Mutating a helical minibinder against a plant OB-fold protein

The starting design was a three-helix minibinder of 73 residues, set with its second and third helices against strands and loops of the target, a single-stranded DNA binding protein Ssb-like OB fold domain-containing protein from Magnoliopsida. All structures and binding effects described here were computed rather than measured.

Target sequence: MVCIKDLVPAASNNINTQFILLDKGMPTIEGPERVCLALVADETAAVHFQFWGGECDAFEKGDIIRLSNGIFSFHKGKLLLRAGKRGKIEKIGEFTMLFVETPNLSEITWSPDLADRTRYVQGAILSPHSRLFPPLP

Starting design: GSALEPMSLQEVHEELLRKFDEIAKRGGDEDALFRAFRLAVRKAVKRSREPVVLNKRLARRLAARIKREKEAQ

Modelled complex:
Amino acid sequence: MVCIKDLVPAASNNINTQFILLDKGMPTIEGPERVCLALVADETAAVHFQFWGGECDAFEKGDIIRLSNGIFSFHKGKLLLRAGKRGKIEKIGEFTMLFVETPNLSEITWSPDLADRTRYVQGAILSPHSRLFPPLP
Amino acid sequence: GSALEPMSLQEVHEELLRKFDEIAKRGGDEDALFRAFRLAVRKAVKRSREPVVLNKRLARRLAARIKREKEAQ
């Protein structure tokens, strides 16, 4: 189980984590499927998550979700956490989780690691908060 | 009190319940209640010197309140 602050993007990874759903966007179409972007967080950080297909309708704000075998990667120019074809999300509770909305890992740039060009290192922070789901005033 | 005063776990829970009552009295909806929840957690995290853990009883009351408001719409 990893904390959101410790996520590193990769073309293939196996992320097991837990988070609370804070906000969810309107569903859109990506190829043959419905997707919706969301703001999720744990005690350490927030990140943007992409729901896919039926997942778009299965979860409500305040749900605590367990992700198994997830992927954190660039997808259509956006840095997103998702279950993908091999991963799974499931509701494990609601509201009984502390969270922070800063930093947001999807608002950080990443550069290839010079020592291992298959890995990424953190670069500049584009925004301290989600620009897609701004924090409440 | 704001960002400078620490809050106990009990004070966080009491503030949440009071905010919920205020929103319900003004006819607020599920989104308004959830926004109040997010703000209360943000305040608790900023103001707490100790880890803040919401207990299951408060979480059940909060969930029941949000569900009730959702059904009333």
């Amino acid at each position: 189980m990893v904390c959101i602050k410790d996520l590193v993007p990769a073309a293939s990874n196996n992320i097991n984590t837990q988070f609370i759903l804070l906000d969810k966007g309107m569903p859109t179409i990506e190829g043959p499927e419905r997707v919706c972007l969301a703001l999720v967080a744990d005690e350490t950080a927030a990140v943007h998550f992409q729901f896919w297909g039926g997942e778009c309708d299965a979860f409500e704000k305040g749900d605590i979700i367990r992700l198994s075998n997830g992927i954190f990667s660039f997808h259509k120019g956006k840095l997103l956490l998702r279950a993908g074809k091999r991963g799974k999300i499931e509701k494990i509770g609601e509201f009984t989780m502390l969270f922070v909305e800063t930093p947001n890992l999807s608002e950080i740039t990443w550069s290839p690691d010079l020592a291992d060009r298959t890995r990424y290192v953190q670069g500049a922070i584009l925004s301290p908060h989600s620009r897609l789901f701004p924090p409440l005033p | 009190g704001s960002a400078l005063e620490p809050m106990s776990l009990q004070e966080v829970h009491e503030e949440l319940l009071r905010k919920f009552d205020e929103i319900a009295k003004r006819g607020g909806d599920e989104d308004a209640l959830f926004r109040a929840f997010r703000l209360a957690v943000r305040k608790a995290v900023k103001r707490s010197r100790e880890p803040v853990v919401l207990n299951k009883r408060l979480a059940r009351r909060l969930a029941a309140r949000i569900k009730r408001e959702k059904e009333a719409q």

Binder Phe34, Phe37, Arg38 and Val41 covered a hydrophobic patch around target Leu22, Phe95 and Phe99, while helix 3 lay against target Phe95 and Thr96. Binder Asp31, Arg38 and Lys70 formed salt bridges with target Lys61, Glu101 and Glu60, respectively. Each design below was made by mutating the running best binder and was compared with it.

1. The first design combined p.Arg38Met, p.Lys56Arg, p.Ala59Leu and p.Lys70Arg. In helix 2, Arg38 had touched target Leu22, Phe99 and Leu136 and paired with Glu101. In helix 3, Ala59 had met target Thr96, Lys70 had paired with target Glu60, and Lys56 had no steady partner. The calculation disfavored the design. No reliable pose emerged, perhaps partly because neutral methionine cannot form a salt bridge.

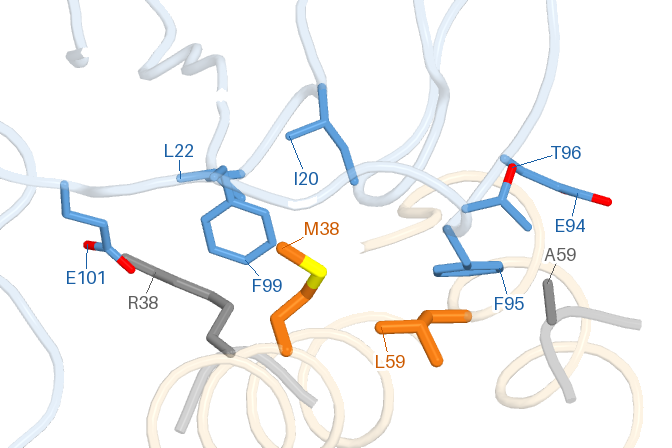
Mutations p.Arg38Met and p.Ala59Leu are overlaid on the earlier pose, with old side chains gray, new ones orange and target residues, including Leu22, Thr96 and Glu101, blue. These views use one predicted model apiece and draw its polar contacts as dashes; the discussion ignores those that don't recur across predictions.

2. Next came p.Leu17Ala and p.Ala24Arg in helix 1, with p.Val41Thr and p.Arg47Ala in helix 2. Only Val41 had made steady contact, with target Phe99. Strongly favored by the calculation, this design became the running best. The pose shifted: Ala17 met target Phe95 and Thr96, Arg24 lay against Phe95, and Thr41 stayed on Phe99. Binder Leu9 reached target Leu98, and binder Gln10 and His13 hydrogen-bonded to the target backbone, although binder Phe34 and Phe37 left Phe95. Recruiting helix 1 probably explained the gain, but no single mutation could be credited.

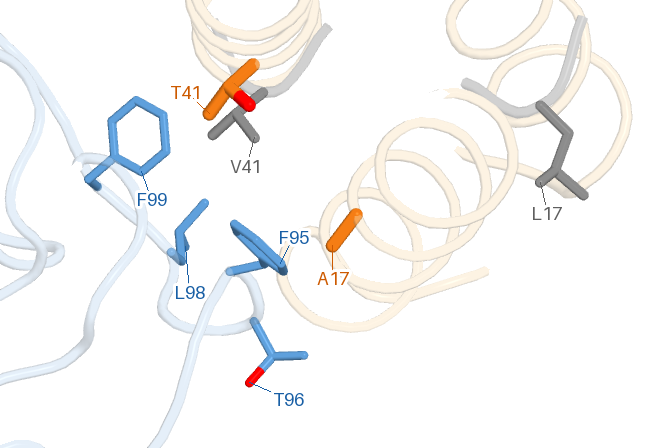
Mutations p.Val41Thr and p.Leu17Ala are shown with target Phe95, Thr96, Leu98 and Phe99.

3. Mutations p.Arg38Val and p.Leu39Ser altered neighbors in helix 2. Arg38 had rested on target Leu22 and Phe99 and paired with Asp23 and Glu101, whereas Leu39 had only grazed target Leu136 and Pro137. The design was strongly disfavored. It could not be placed with confidence, plausibly because valine has neither the reach nor the charge of arginine.

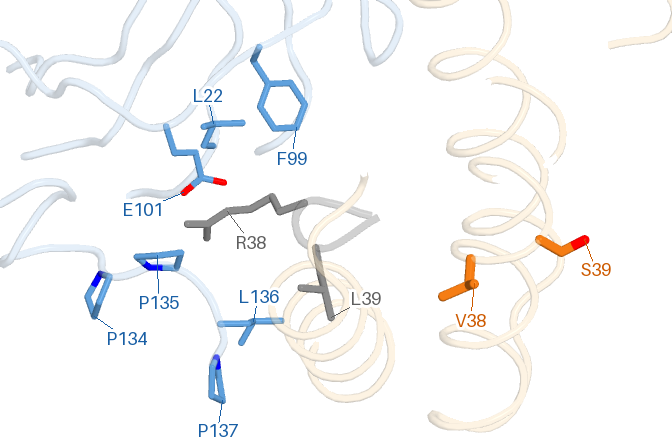
Mutations p.Arg38Val and p.Leu39Ser are overlaid on the earlier pose near target Leu22, Phe99, Glu101 and Leu136.

4. This design carried p.Phe20Arg, p.Arg24Met, p.Phe34Asp and p.Arg38Tyr. Phe20 and Arg24 had touched target Phe95, Phe34 had covered target Leu22, Lys61 and Gly62, and Arg38 had bridged target Asp23 and Glu101. The calculation strongly disfavored it and gave no dependable pose. Putting charges where aromatic rings had met nonpolar surface was one likely cost.

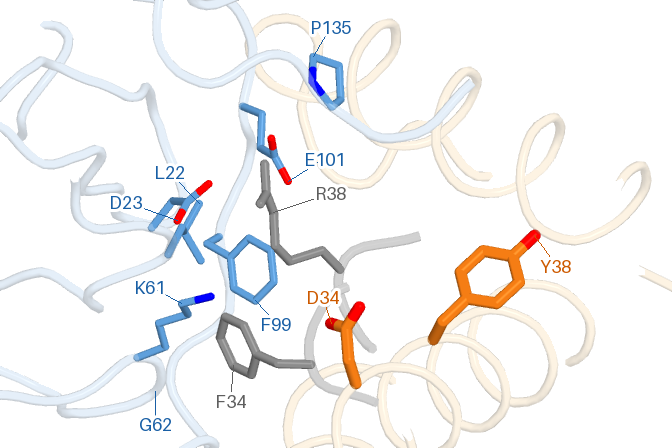
Mutations p.Arg38Tyr and p.Phe34Asp are overlaid on the earlier pose near target Leu22, Asp23, Lys61 and Glu101.

5. The reversion p.Ala17Leu was paired with p.Pro51Gly. Ala17 had touched target Phe95 and Thr96, while Pro51, in a loop, had no steady contact. The design was favored and became the running best. Leu17 kept the same partners, Phe34 regained target Phe95, Arg38 hydrogen-bonded to the backbone of target Leu22, and Arg42 met target Pro135. The hydrogen bonds from binder Gln10 and His13 disappeared. Fuller packing by leucine, a more flexible loop, or both may have helped.

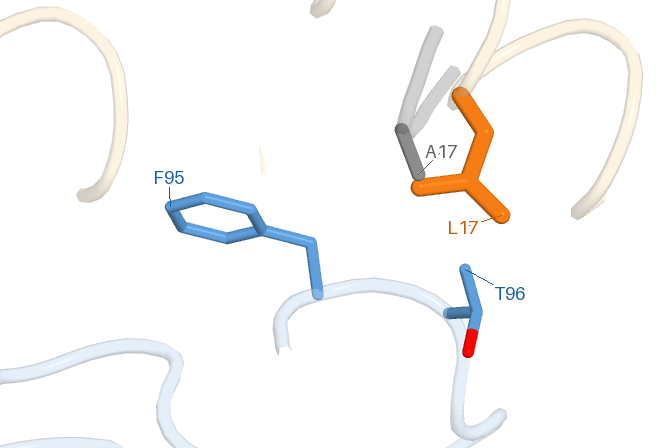
Mutation p.Ala17Leu is shown with target Phe95 and Thr96.

6. Mutations p.Leu17Val, p.Phe34Leu, p.Arg35Met and p.Gln73Val followed. Leu17 had touched target Phe95 and Thr96, and Phe34 had spanned target Leu22, Lys61, Gly62 and Phe95. Arg35 had lain on target Leu136, which binder Gln73 brushed, and near the like charge of target Lys61. The result was strongly disfavored. Val17 and Met35 preserved their packing, but Leu34 reached only Lys61, suggesting that losing the broad ring outweighed any relief of charge repulsion.

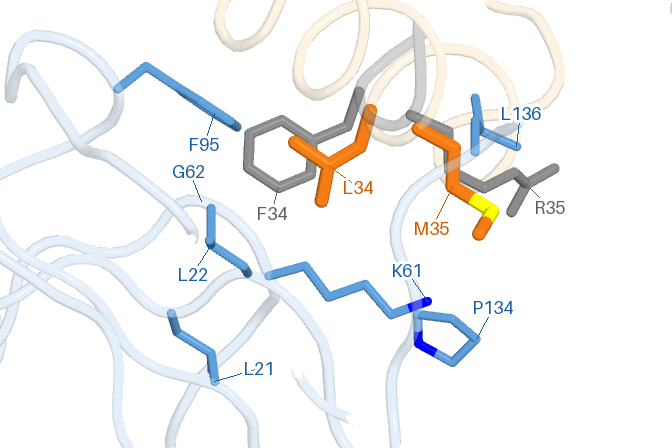
Mutations p.Phe34Leu and p.Arg35Met are shown with target Leu22, Lys61, Phe95 and Leu136.

7. The reversions p.Arg24Ala, p.Thr41Val and p.Gly51Pro accompanied p.Lys43Arg. Arg24 had contacted target Phe95 and Thr41 target Phe99; the others had no steady partners. The calculation strongly disfavored this combination. Its pose was uncertain, hinting that at least one of the reverted residues had supported the interface.

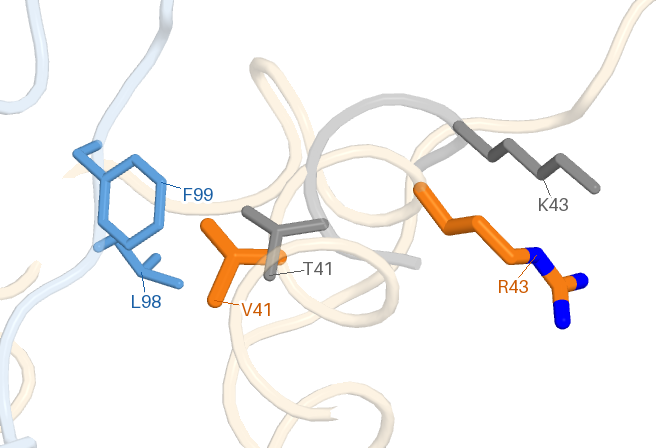
Mutations p.Thr41Val and p.Lys43Arg are shown with target Leu98 and Phe99.

8. Another design joined p.Arg42Trp to p.Gln73Val. Arg42, in helix 2, had rested on target Pro135 and hydrogen-bonded to the backbone of Leu136, which the binder's terminal Gln73 grazed. The pair was strongly disfavored. Neither new residue held a contact, the pose shifted, and binder Asp31 lost its salt bridge. The rigid indole probably could not reproduce arginine's reach to the target's tail.

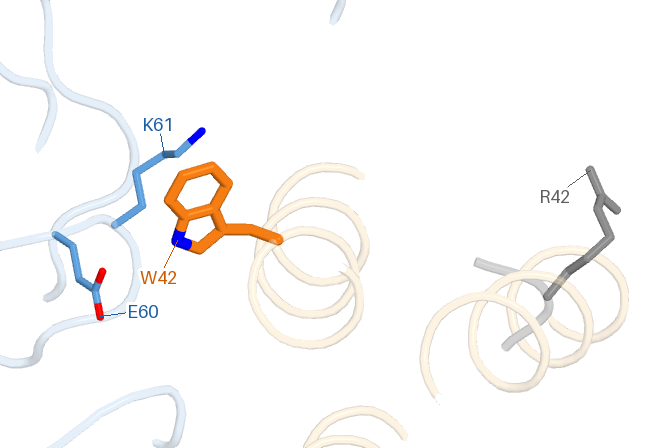
Mutation p.Arg42Trp is shown with target Glu60 and Lys61, with the old binder laid onto the new pose.

9. In the design with p.Arg49Gln and p.Glu69Ala, the replaced Arg49 had hydrogen-bonded from helix 2 to the backbone and side chain of target Thr102. Glu69, in helix 3, had no steady partner. The calculation disfavored the change. Gln49 made no lasting contact, and Arg38 traded its backbone hydrogen bond from target Leu22 to Phe133. Glutamine can donate hydrogen bonds but may have been too short here.

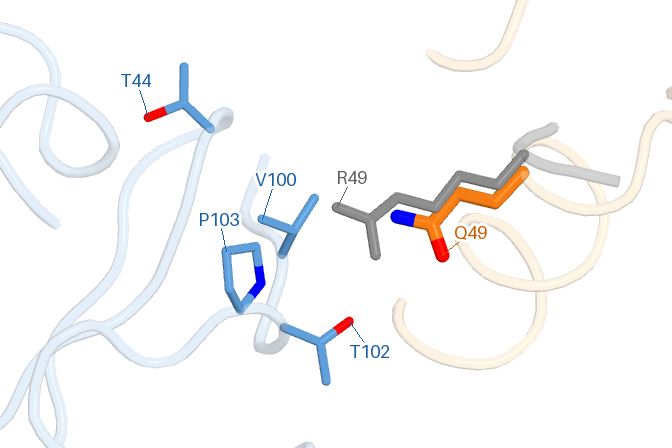
Mutation p.Arg49Gln is shown with target Thr44, Val100, Thr102 and Pro103.

10. Helix 1 received p.His13Arg and p.Arg24Lys, where His13 had touched target Leu98 and Arg24 target Phe95. The design was strongly disfavored. Both replacements kept those partners, so their own contacts did not explain the result. The cost may have been indirect, since binder Leu9 left Leu98, and binder Arg38 and Arg42 lost their hydrogen bonds to the target backbone.

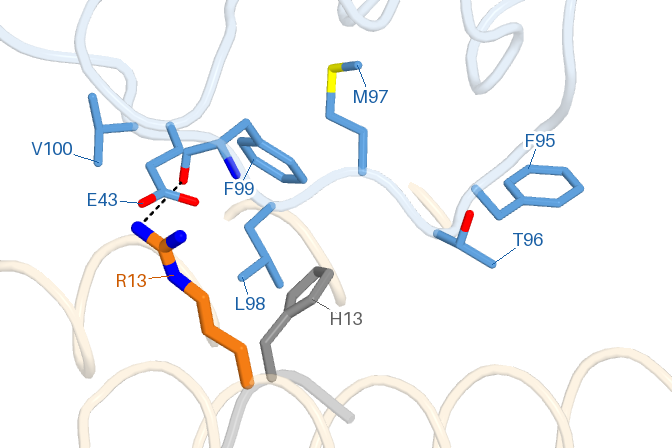
Mutation p.His13Arg is shown with target Glu43 and Phe95 through Val100.

11. Mutations p.Gln10Tyr, p.Phe20Gly, p.Asp31Val and p.Phe34Glu came together. Gln10 had brushed target Leu98, Asp31 had paired with target Lys61, and both phenylalanines had met target Phe95. Strongly disfavored by the calculation, the design had no trustworthy pose. Removing the rings and the salt-bridging aspartate probably contributed, and glycine may have destabilized helix 1.

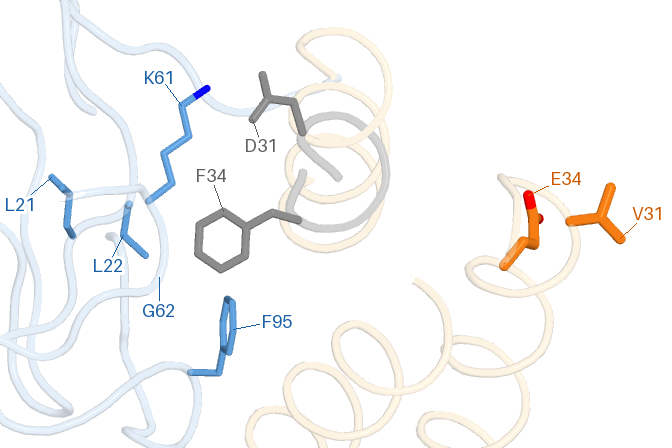
Mutations p.Phe34Glu and p.Asp31Val are overlaid on the earlier pose near target Leu22, Lys61 and Phe95.

12. The next set was p.His13Ile, p.Leu17Ala, p.Phe20Met and p.Thr41Ala. The old residues had lined the target loop bearing Phe95, Thr96, Leu98 and Phe99. The calculation strongly disfavored it. All the replacements still touched that loop, and Arg24 gained a salt bridge to target Glu94, but binder Arg38, Arg42 and Val45 lost their packing against target Phe99, Pro135 and Val100, respectively. Smaller side chains may have loosened the fit of helix 2.

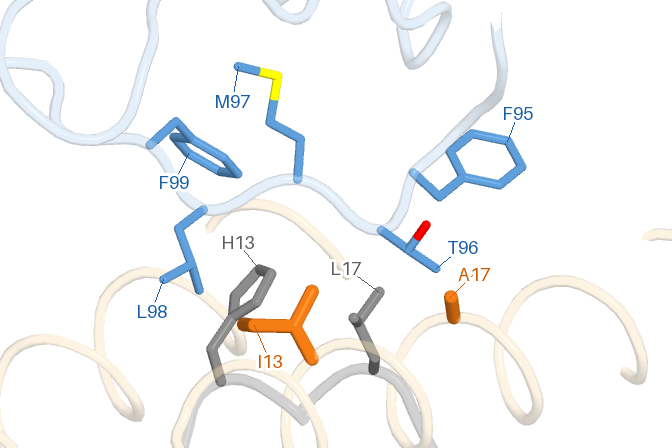
Mutations p.His13Ile and p.Leu17Ala are shown with target Phe95 through Phe99.

13. This design introduced p.Gln10Leu, p.Phe34His, p.Arg38Asn and p.Arg42Tyr. Gln10 had grazed target Leu98, Phe34 and Arg38 had shared target Leu22, and Arg42 had held target Pro135 and Leu136. It was strongly disfavored, and its placement was unresolved. Losing both arginines, including the charge that complemented target Asp23 and Glu101, was a likely cause.

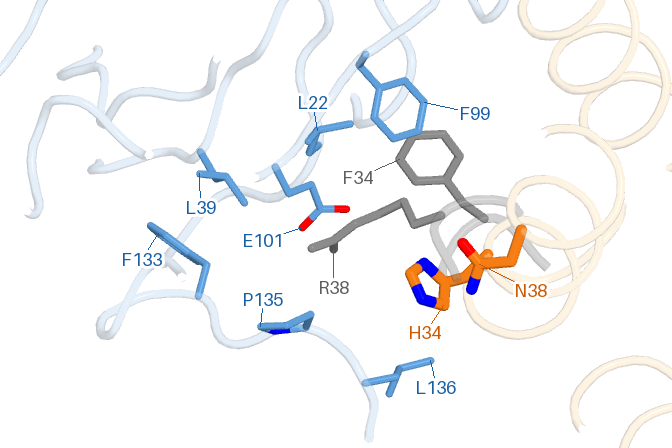
Mutations p.Arg38Asn and p.Phe34His are overlaid on the earlier pose near target Leu22, Phe99, Glu101 and Leu136.

14. Mutations p.Leu17Asn, p.Asp31Glu, p.Thr41Ile and p.Arg49Leu replaced residues that had contacted target Phe95, Lys61, Phe99 and Thr102, respectively. The calculation strongly disfavored the combination. Glu31 retained the salt bridge and Ile41 stayed on Phe99, but Asn17 only skimmed target Phe95 and Thr96, and Leu49 had no partner. A polar amide probably suited the packing site poorly, and the leucine side chain could not hydrogen-bond to Thr102.

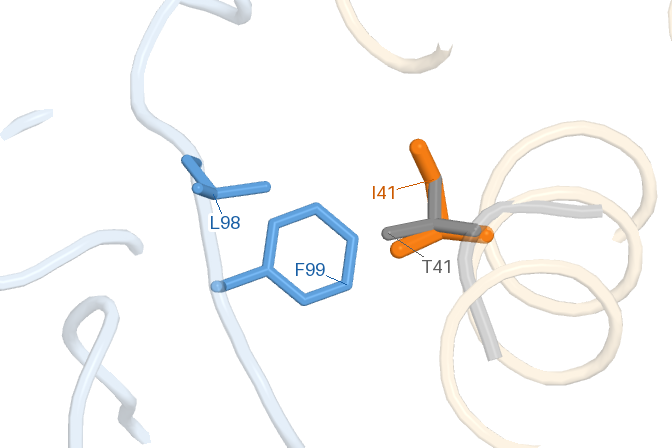
Mutation p.Thr41Ile is shown with target Leu98 and Phe99.

15. Helix 2 received p.Asp31His and p.Arg42Lys. Asp31 had paired with target Lys61, and Arg42 had engaged target Pro135 and Leu136. The design was strongly disfavored. In a shifted pose, neither replacement made steady contact and Arg38 left target Leu22. Histidine lacks the negative charge and lysine the branched hydrogen-bonding tip, so either could have unseated the helix.

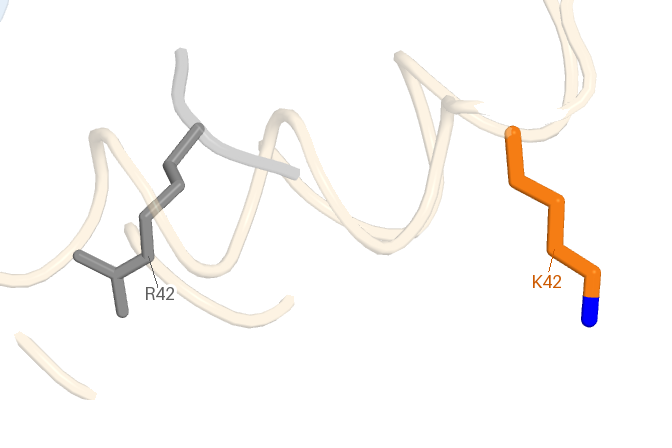
Mutation p.Arg42Lys is shown with the old binder laid onto the new pose and no target residue near enough to draw.

16. Mutations p.Phe34Leu and p.Arg42Trp were then combined. Phe34 had covered target Leu22, Lys61, Gly62 and Phe95, and Arg42 had held the target's tail. The calculation strongly disfavored the pair and found no reliable pose. The contact losses seen in designs 6 and 8 may have occurred together.

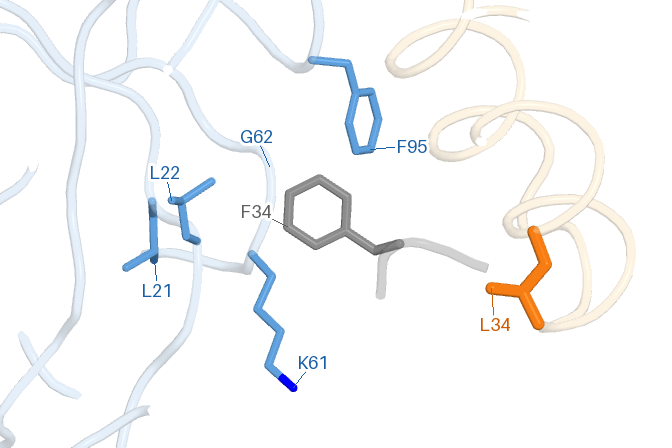
Mutation p.Phe34Leu is overlaid on the earlier pose near target Leu22, Lys61, Gly62 and Phe95.

17. This design contained p.Asp31Glu, p.Leu39Lys, p.Arg42Met and p.Arg49Leu. Asp31 had paired with target Lys61, binder Leu39 had brushed the target's tail, and the arginines had hydrogen-bonded to target Leu136 and Thr102. It was disfavored. Glu31 kept the salt bridge, Lys39 hydrogen-bonded to the backbone of target Pro137, and Met42 settled on target Phe99, Val100 and Glu101, while Leu49 found no partner. The new contacts may have partly offset the lost arginine hydrogen bonds.

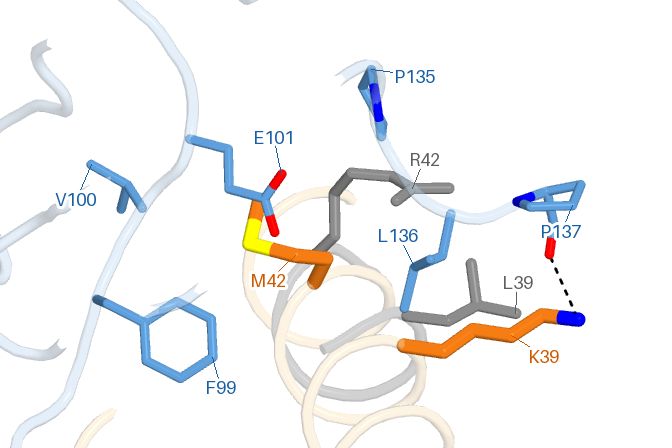
Mutations p.Arg42Met and p.Leu39Lys are shown with target Phe99, Val100, Glu101 and Pro137.

18. Mutations p.His13Leu, p.Arg24Met, p.Phe37Val and p.Val45Phe changed residues that had lain against target Leu98, Phe95, Phe99 and Val100, respectively. The calculation strongly disfavored the design, leaving its pose uncertain. Every replacement was hydrophobic, which suggested that shape mattered too: valine might have left a gap at position 37, and phenylalanine might have crowded position 45.

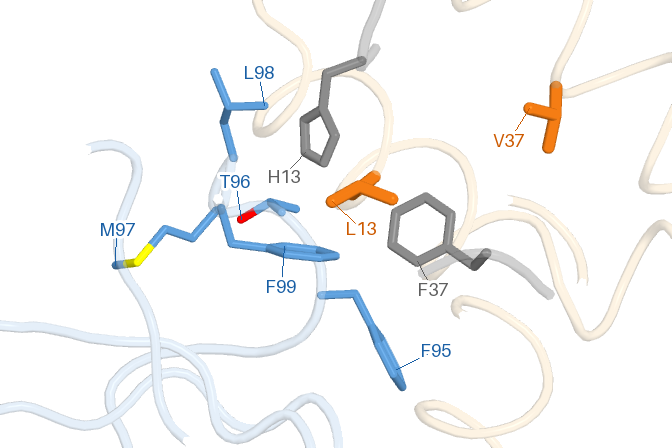
Mutations p.His13Leu and p.Phe37Val are overlaid on the earlier pose near target Phe95 through Phe99.

19. Mutations p.His13Val, p.Leu17His, p.Asp31Trp and p.Leu39Trp were made together. His13 had met target Leu98, Leu17 target Phe95 and Thr96, and Asp31 target Lys61, while binder Leu39 had grazed the target's tail. The design was strongly disfavored and could not be reliably positioned. Added polarity at position 17, loss of the acid at 31 and the bulk of tryptophan were all possible causes.

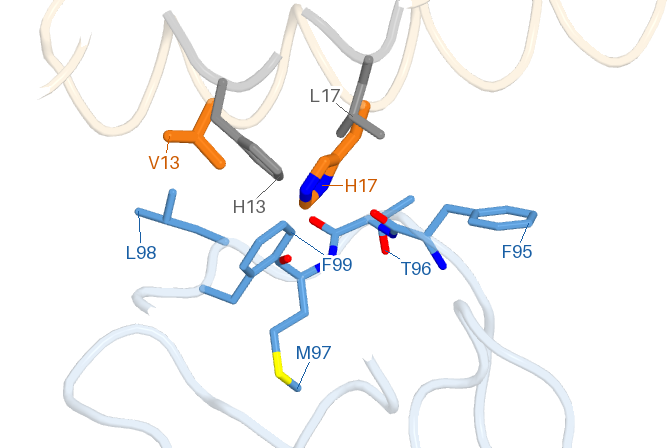
Mutations p.His13Val and p.Leu17His are overlaid on the earlier pose near target Phe95 through Phe99.

Design 5 was the best overall. It was strongly favored over the start and had a confidently predicted interface. With Leu17 restored, its net mutations were p.Ala24Arg, p.Val41Thr, p.Arg47Ala and p.Pro51Gly.

Final design: GSALEPMSLQEVHEELLRKFDEIRKRGGDEDALFRAFRLATRKAVKASREGVVLNKRLARRLAARIKREKEAQ

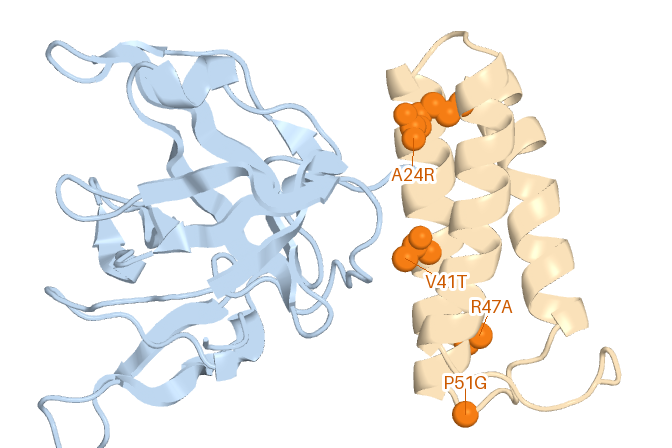
The whole final complex is shown with the target pale blue, the binder pale orange and side chains that differ from the start as orange spheres.

The predictions favored a binder that covered the target loop from Phe95 to Val100 with helices 1 and 2. On the binder, Leu17, Phe20 and the long side chain of Arg24 surrounded target Phe95, Leu9 and His13 met target Leu98, aromatic Phe37 and compact Thr41 met target Phe99, and small, nonpolar Val45 met target Val100. An aromatic ring at binder position 34 linked this surface to target Leu22, Lys61 and Gly62.

Along helix 2, the preferred polar residues were an acid at 31 for target Lys61, arginine at 38 for target Asp23 and Glu101, arginine at 42 for the backbone of target Leu136, and arginine at 49 for target Thr102. Because mutations always came in groups, these assignments remained inferences. The predictions argued against replacing those arginines, shrinking the interface phenylalanines or putting charges in their place, and assuming that lysine could stand in for arginine.